# Editing a nanobody against Lactococcus lactoylglutathione lyase

The nanobody covers a patch of β-strands and adjoining loops on lactoylglutathione lyase from Lactococcus, where nonpolar side chains lie among serines, threonines and an asparagine. All structures and binding effects described here are predicted by computation, not measured in a laboratory.

Target sequence: MITLNVNSLVNAEIFWKTLGLEDEIALNEAPESVPQNLAVEVKHLKEIYDKVVDLGLALSPITATADHRQLFSFVGPEGNLFILIEQEQK

Starting nanobody sequence: QVKLEESGGGLVQAGGSLRLSCAASGSTFSLYVMGWFRQAPGKEREFVADILLEFGITYYADSVKGRFTIYRDNYKNTVYLQMNSLKPEDTAVYYCNAFDLDDTENYWGQGTQVTVSS

Numbering is sequential along each chain, with no antibody scheme applied. At the start, binder Y32 in CDR1 hydrogen-bonds to target S60 and S73. CDR2 lies over target S60, P61, T63, V75 and L81, while CDR3 reaches target N37, A39, T65, L71 and I83. The framework meets target P35 and Q36.

## Candidate 1: D50N and D102E

D50N in CDR2 and D102E in CDR3 are together predicted to boost binding over the start, and this candidate becomes the working design. Binder D50 grazes target N37 and L81, whereas N50 grazes only L81. Neither side chain at binder position 102 makes lasting contact. Elsewhere, binder N106 gains a hydrogen bond to target N37, and binder F37 leaves target Q36. These contacts do not clearly explain the gain.

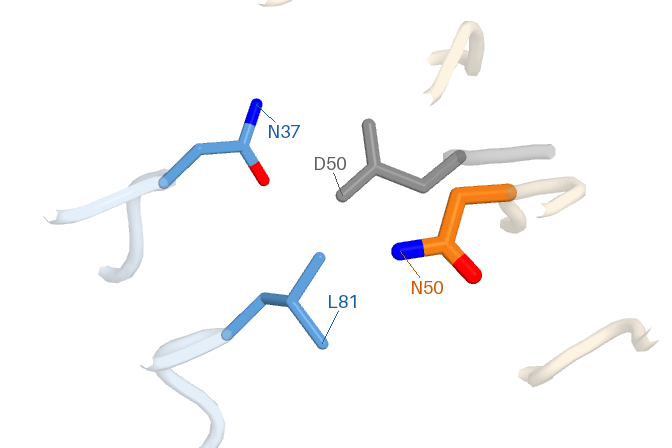
Binder edit D50N, with the old side chain in gray, the new one in orange, and target N37 and L81 in blue. Here and below, any dashes link polar atoms that lie close in one sampled model; some don't hold up in repeat predictions, and the text doesn't count them.

## Candidate 2: N50D and N106F

With the reversion N50D and the CDR3 edit N106F, predicted binding is greatly improved. Binder D50 now hydrogen-bonds to target N37. Binder position 106 trades its hydrogen bonds with that residue for ring contacts along target N37, L38, A39 and I83, and binder F37 settles against target Q36 and N37. Covering nonpolar surface while still satisfying the target asparagine plausibly helps, though neither edit is isolated. The working design now carries D102E and N106F.

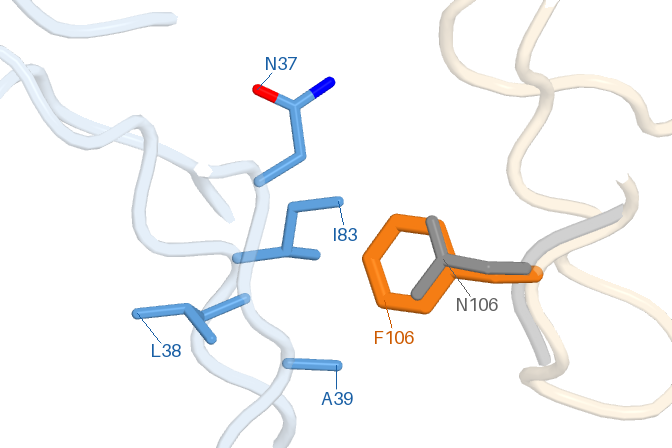
N106F beside target N37, L38, A39 and I83, with the old binder laid onto the new pose.

## Candidate 3: L52H

L52H in CDR2 underperforms the working design in silico and is dropped. Binder L52 only brushes target S60, S73 and L81, while histidine hydrogen-bonds to S73. Meanwhile, binder E54 loses its hydrogen bond to target T63. The new bond may not repay the cost of stripping water from a polar ring.

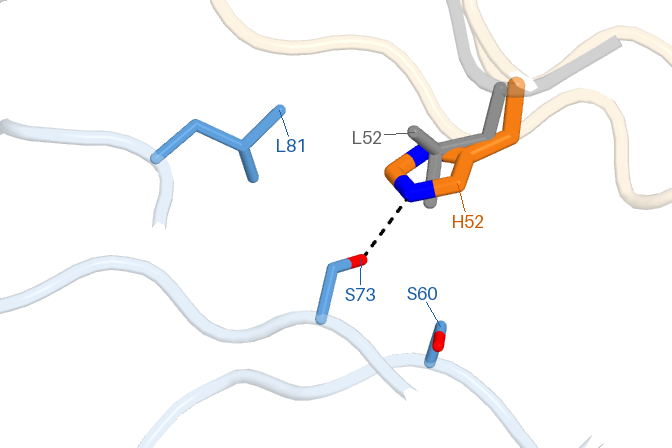
L52H with target S60, S73 and L81.

## Candidate 4: Y59N and F106S

Combining Y59N in CDR2 with F106S gives a far poorer predicted binder, so the working design stands. Binder Y59 rests on target V75 and L81, but asparagine scarcely reaches V75. Serine reduces the broad footprint of binder F106 to a faint touch on target N37, and framework contacts with target Q36 and N37 disappear. Lost aromatic coverage is a likely cause, with each edit's share unknown.

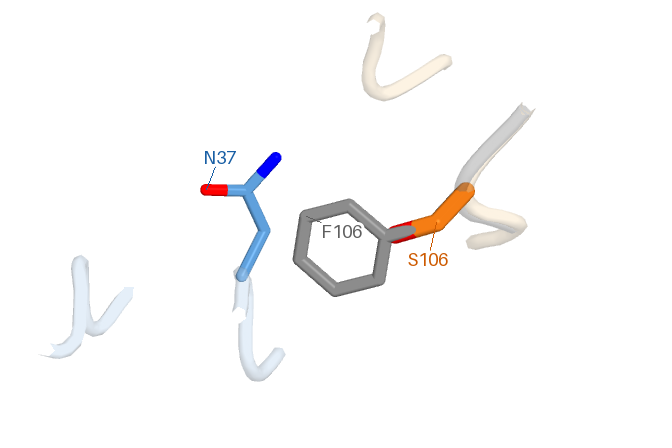
F106S near target N37, with the old binder laid onto the new pose.

## Candidate 5: F55W

F55W in CDR2 outperforms the working design in silico and is carried forward. Tryptophan lies against target S60, P61 and T63, as phenylalanine does, but its larger ring may cover them more fully, and aromatic faces pair well with proline. Other shifts could contribute: binder L52 meets target S60, binder T104 meets target T65, and the backbones of binder L101 and target A66 form a hydrogen bond. The bond from binder E54 to target T63 is lost, so it appears dispensable.

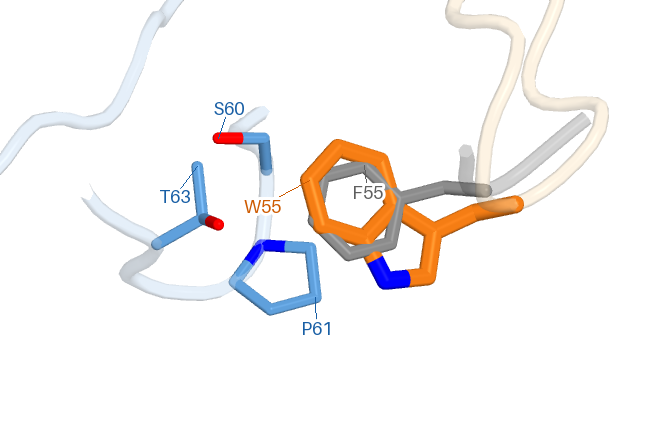
F55W with target S60, P61 and T63.

## Candidate 6: W55L

W55L is predicted to diminish binding sharply and is not kept. Leucine holds on to target P61 but gives up S60 and T63. Binder L52 also slips from target S60, and binder Y32 loses its hydrogen bond to the backbone of target S73. Leucine is hydrophobic but seems too small to span this patch.

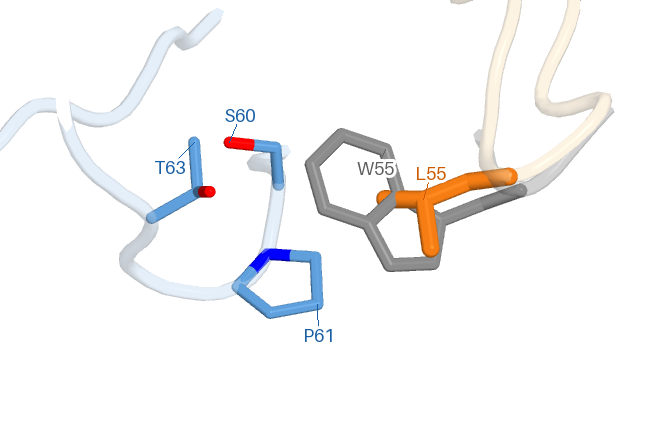
W55L with target S60, P61 and T63.

## Candidate 7: W55I

Predicted binding is greatly reduced by W55I, and tryptophan stays. Like leucine, isoleucine retains only target P61, and binder L52 again parts from target S60. The matching results suggest that a branched aliphatic side chain cannot replace a broad, flat ring here.

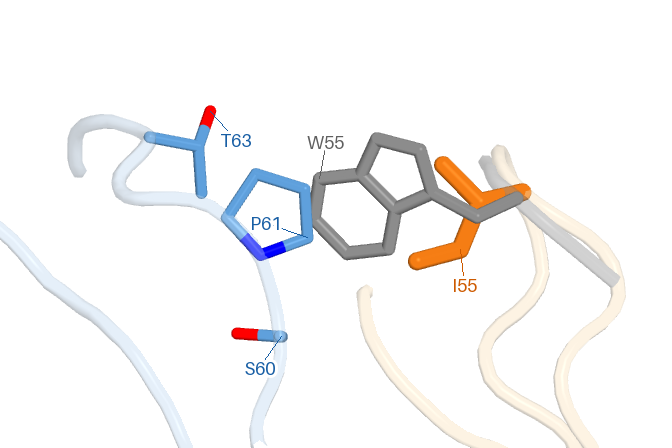
W55I with target S60, P61 and T63.

## Candidate 8: T104S

T104S in CDR3 yields a poorer predicted binder and is set aside. Binder T104 sits against target T65 and I85, whereas serine only skims these and target R69. The backbone hydrogen bond between binder L101 and target A66 also goes. Threonine's extra methyl group probably fills a small gap and may steady the loop.

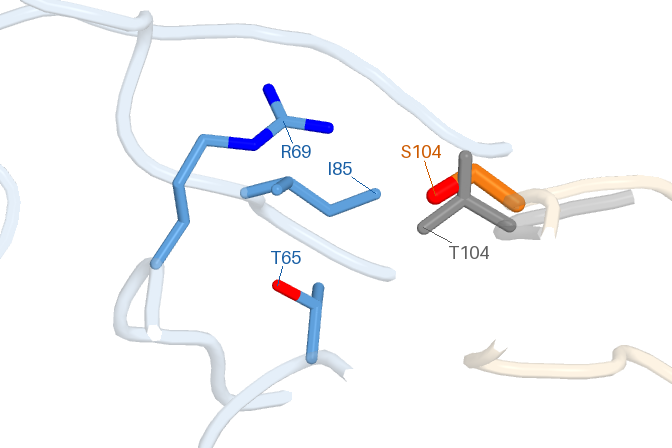
T104S with target T65, R69 and I85.

## Candidate 9: L52M and L101W

L52M with the CDR3 edit L101W underperforms by a wide margin in silico, and neither is retained. Methionine loosens the contact that binder L52 makes with target S60. Binder W101 leans on target T65 and A66 but lacks leucine's contact with target L71 and its backbone bond to A66. Binder T104 also leaves target T65. The bulky ring may displace CDR3, although methionine could share the blame.

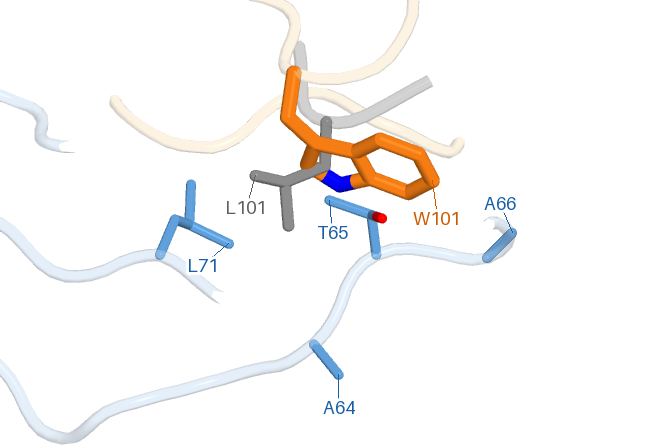
L101W with target A64, T65, A66 and L71.

## Candidate 10: Y32Q and D50Q

Y32Q and D50Q together are predicted to diminish binding severely, leaving the working design as it is. Binder Y32 hydrogen-bonds to target S60 and S73 and nestles among T63, L71 and I83, while binder D50 bonds to target N37. The variant cannot be placed reliably on the target, so its contacts are unknown. Losing the tyrosine plausibly removes an anchor, but that edit is not tested alone.

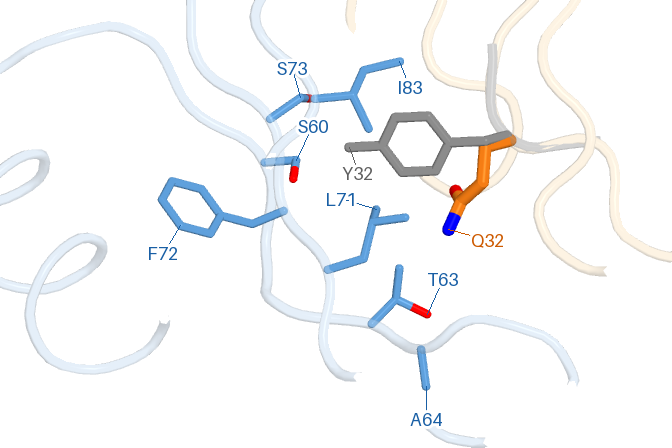
Y32Q, with the variant laid onto the earlier design's pose, among target residues including S60, T63, L71, S73 and I83.

## Candidate 11: W55L and E102S

The candidate with W55L and E102S is a much poorer predicted binder and is discarded. Leucine only grazes target S60 and P61, and binder Y32 and L52 lose contacts nearby. Serine gives up the faint touch of binder E102 on target A66. Because W55L alone causes a large predicted loss, it probably accounts for this one.

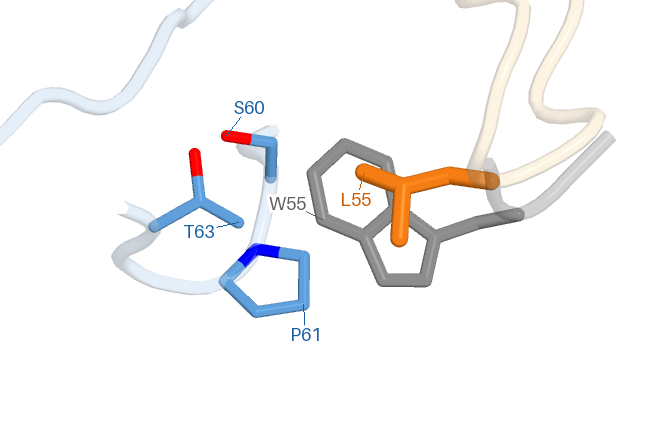
W55L beside target S60, P61 and T63.

## Candidate 12: E102F

Predicted binding is essentially unchanged by E102F, and the working design keeps glutamate. Phenylalanine rests against target A66, which binder E102 hardly reaches. This position seems to lie at the rim of the interface, where an added contact brings little.

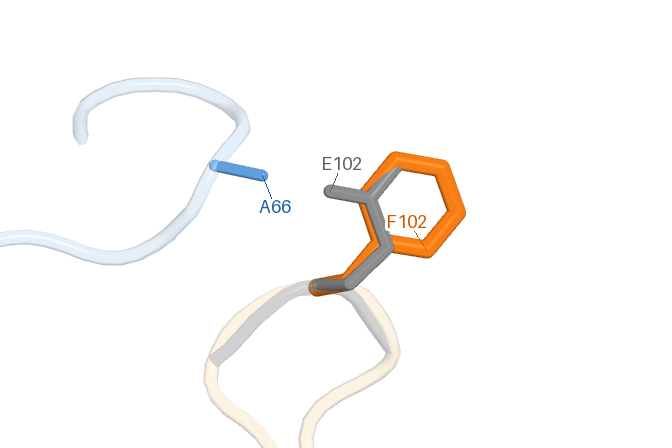
E102F with target A66.

## Candidate 13: F99L and F106M

With F99L and F106M in CDR3, predicted binding is strongly reduced, so both phenylalanines remain. Binder F99 covers target A39, I83 and I85, whereas leucine merely brushes A39 and I83. Binder M106 keeps target N37 and L38 but loses A39 and I83. Both edits thus uncover the same nonpolar patch, suggesting that size and shape matter beyond hydrophobicity.

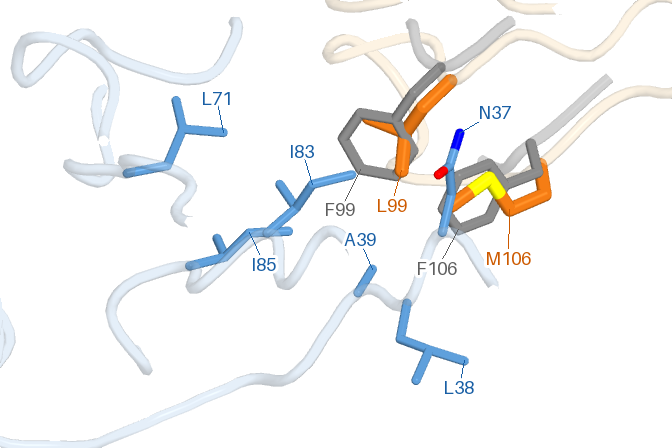
F106M and F99L with target N37, L38, A39, L71, I83 and I85.

## Candidate 14: W55A and I57E

The CDR2 pair W55A and I57E markedly underperforms in silico and is not adopted. Of tryptophan's contacts with target S60, P61 and T63, alanine keeps only a trace at P61. Binder position 57 skims target L59 and P61 with either side chain. The missing ring is the likelier cause, given the other replacements of binder W55, though the new charge may add a cost.

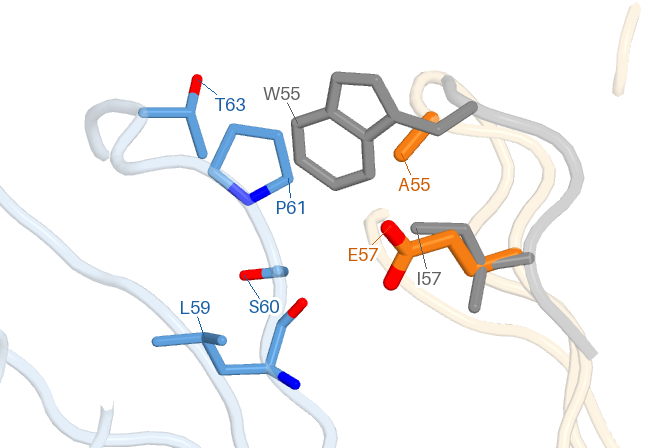
W55A and I57E with target L59, S60, P61 and T63.

## Candidate 15: Y59W and F106Q

Y59W plus F106Q is predicted to diminish binding greatly, and both are dropped. Binder W59 covers target V75 and L81, as tyrosine does. Binder Q106 hydrogen-bonds to the backbone of target N37 but abandons L38, A39 and I83. The contacts point toward the lost phenylalanine, without clearing Y59W.

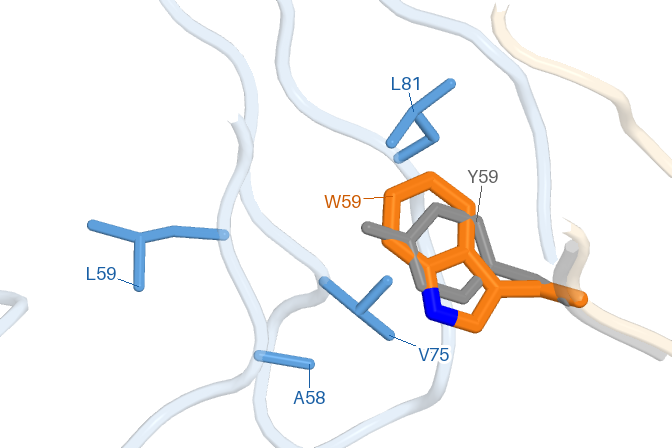
Y59W with target A58, L59, V75 and L81.

## Candidate 16: L101I and F106Y

L101I with F106Y makes a far poorer predicted binder, and the working design is retained. Binder I101 contacts target T65 and L71 but lacks leucine's backbone bond to target A66, whose backbone instead bonds to binder E102. Binder Y106 hydrogen-bonds to the backbone of target N37 and A39, yet loses the close fit against L38, A39 and I83. Binder N97 also loses its bond to target N37. The added hydroxyl may pull the ring off its nonpolar seat, though the effects of the two edits cannot be separated.

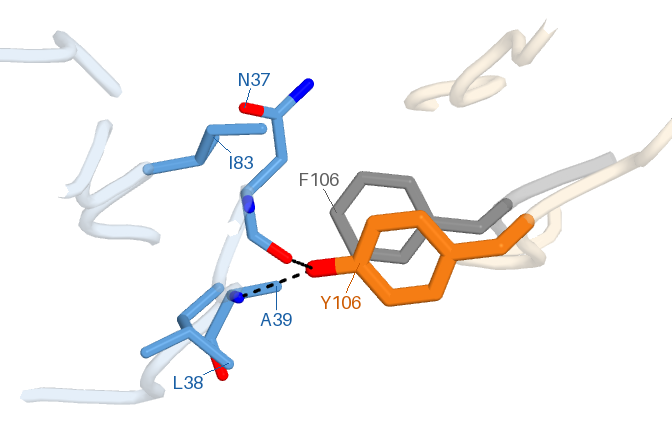
F106Y with target N37, L38, A39 and I83.

## The final design: F55W, D102E and N106F

Candidate 5 is the best design overall. It is a far better predicted binder than the start, and its interface is modelled with confidence.

Final sequence: QVKLEESGGGLVQAGGSLRLSCAASGSTFSLYVMGWFRQAPGKEREFVADILLEWGITYYADSVKGRFTIYRDNYKNTVYLQMNSLKPEDTAVYYCNAFDLEDTEFYWGQGTQVTVSS

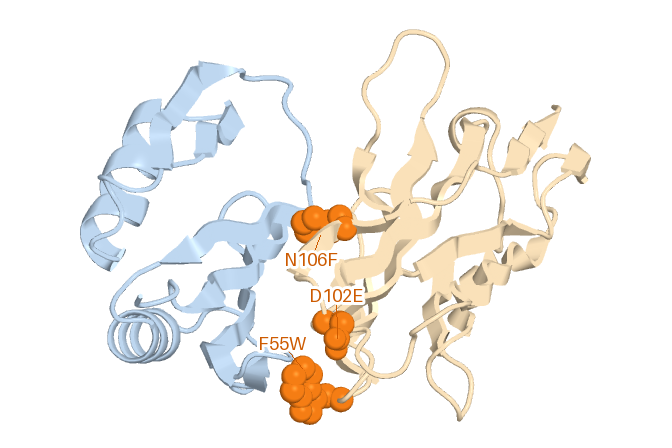
The whole final complex, with the target in pale blue, the binder in pale orange and the side chains that differ from the start as orange spheres.

## What this target wants from a binder

The predictions favor broad aromatic side chains on two patches. Over target S60, P61 and T63, tryptophan is the best residue tried at binder position 55, as single edits show. Around target A39 and I83, phenylalanines at binder positions 99 and 106 are favored, though that evidence comes from paired edits.

Between the patches, binder Y32 appears to anchor the interface with both ring and hydroxyl, while binder D50 and N97 supply polar partners for target N37. The favored design also keeps leucines at binder positions 52 and 101, threonine at 104, and tyrosine at 59 over target V75 and L81. Binder position 102 accepts either glutamate or phenylalanine.

The predictions argue against shrinking the interface's aromatic residues, even to other hydrophobic ones, and against trimming binder T104 to serine. They also disfavor exchanging nonpolar contact for hydrogen bonds: candidates that add such bonds at binder position 52 or 106 are all poorer predicted binders.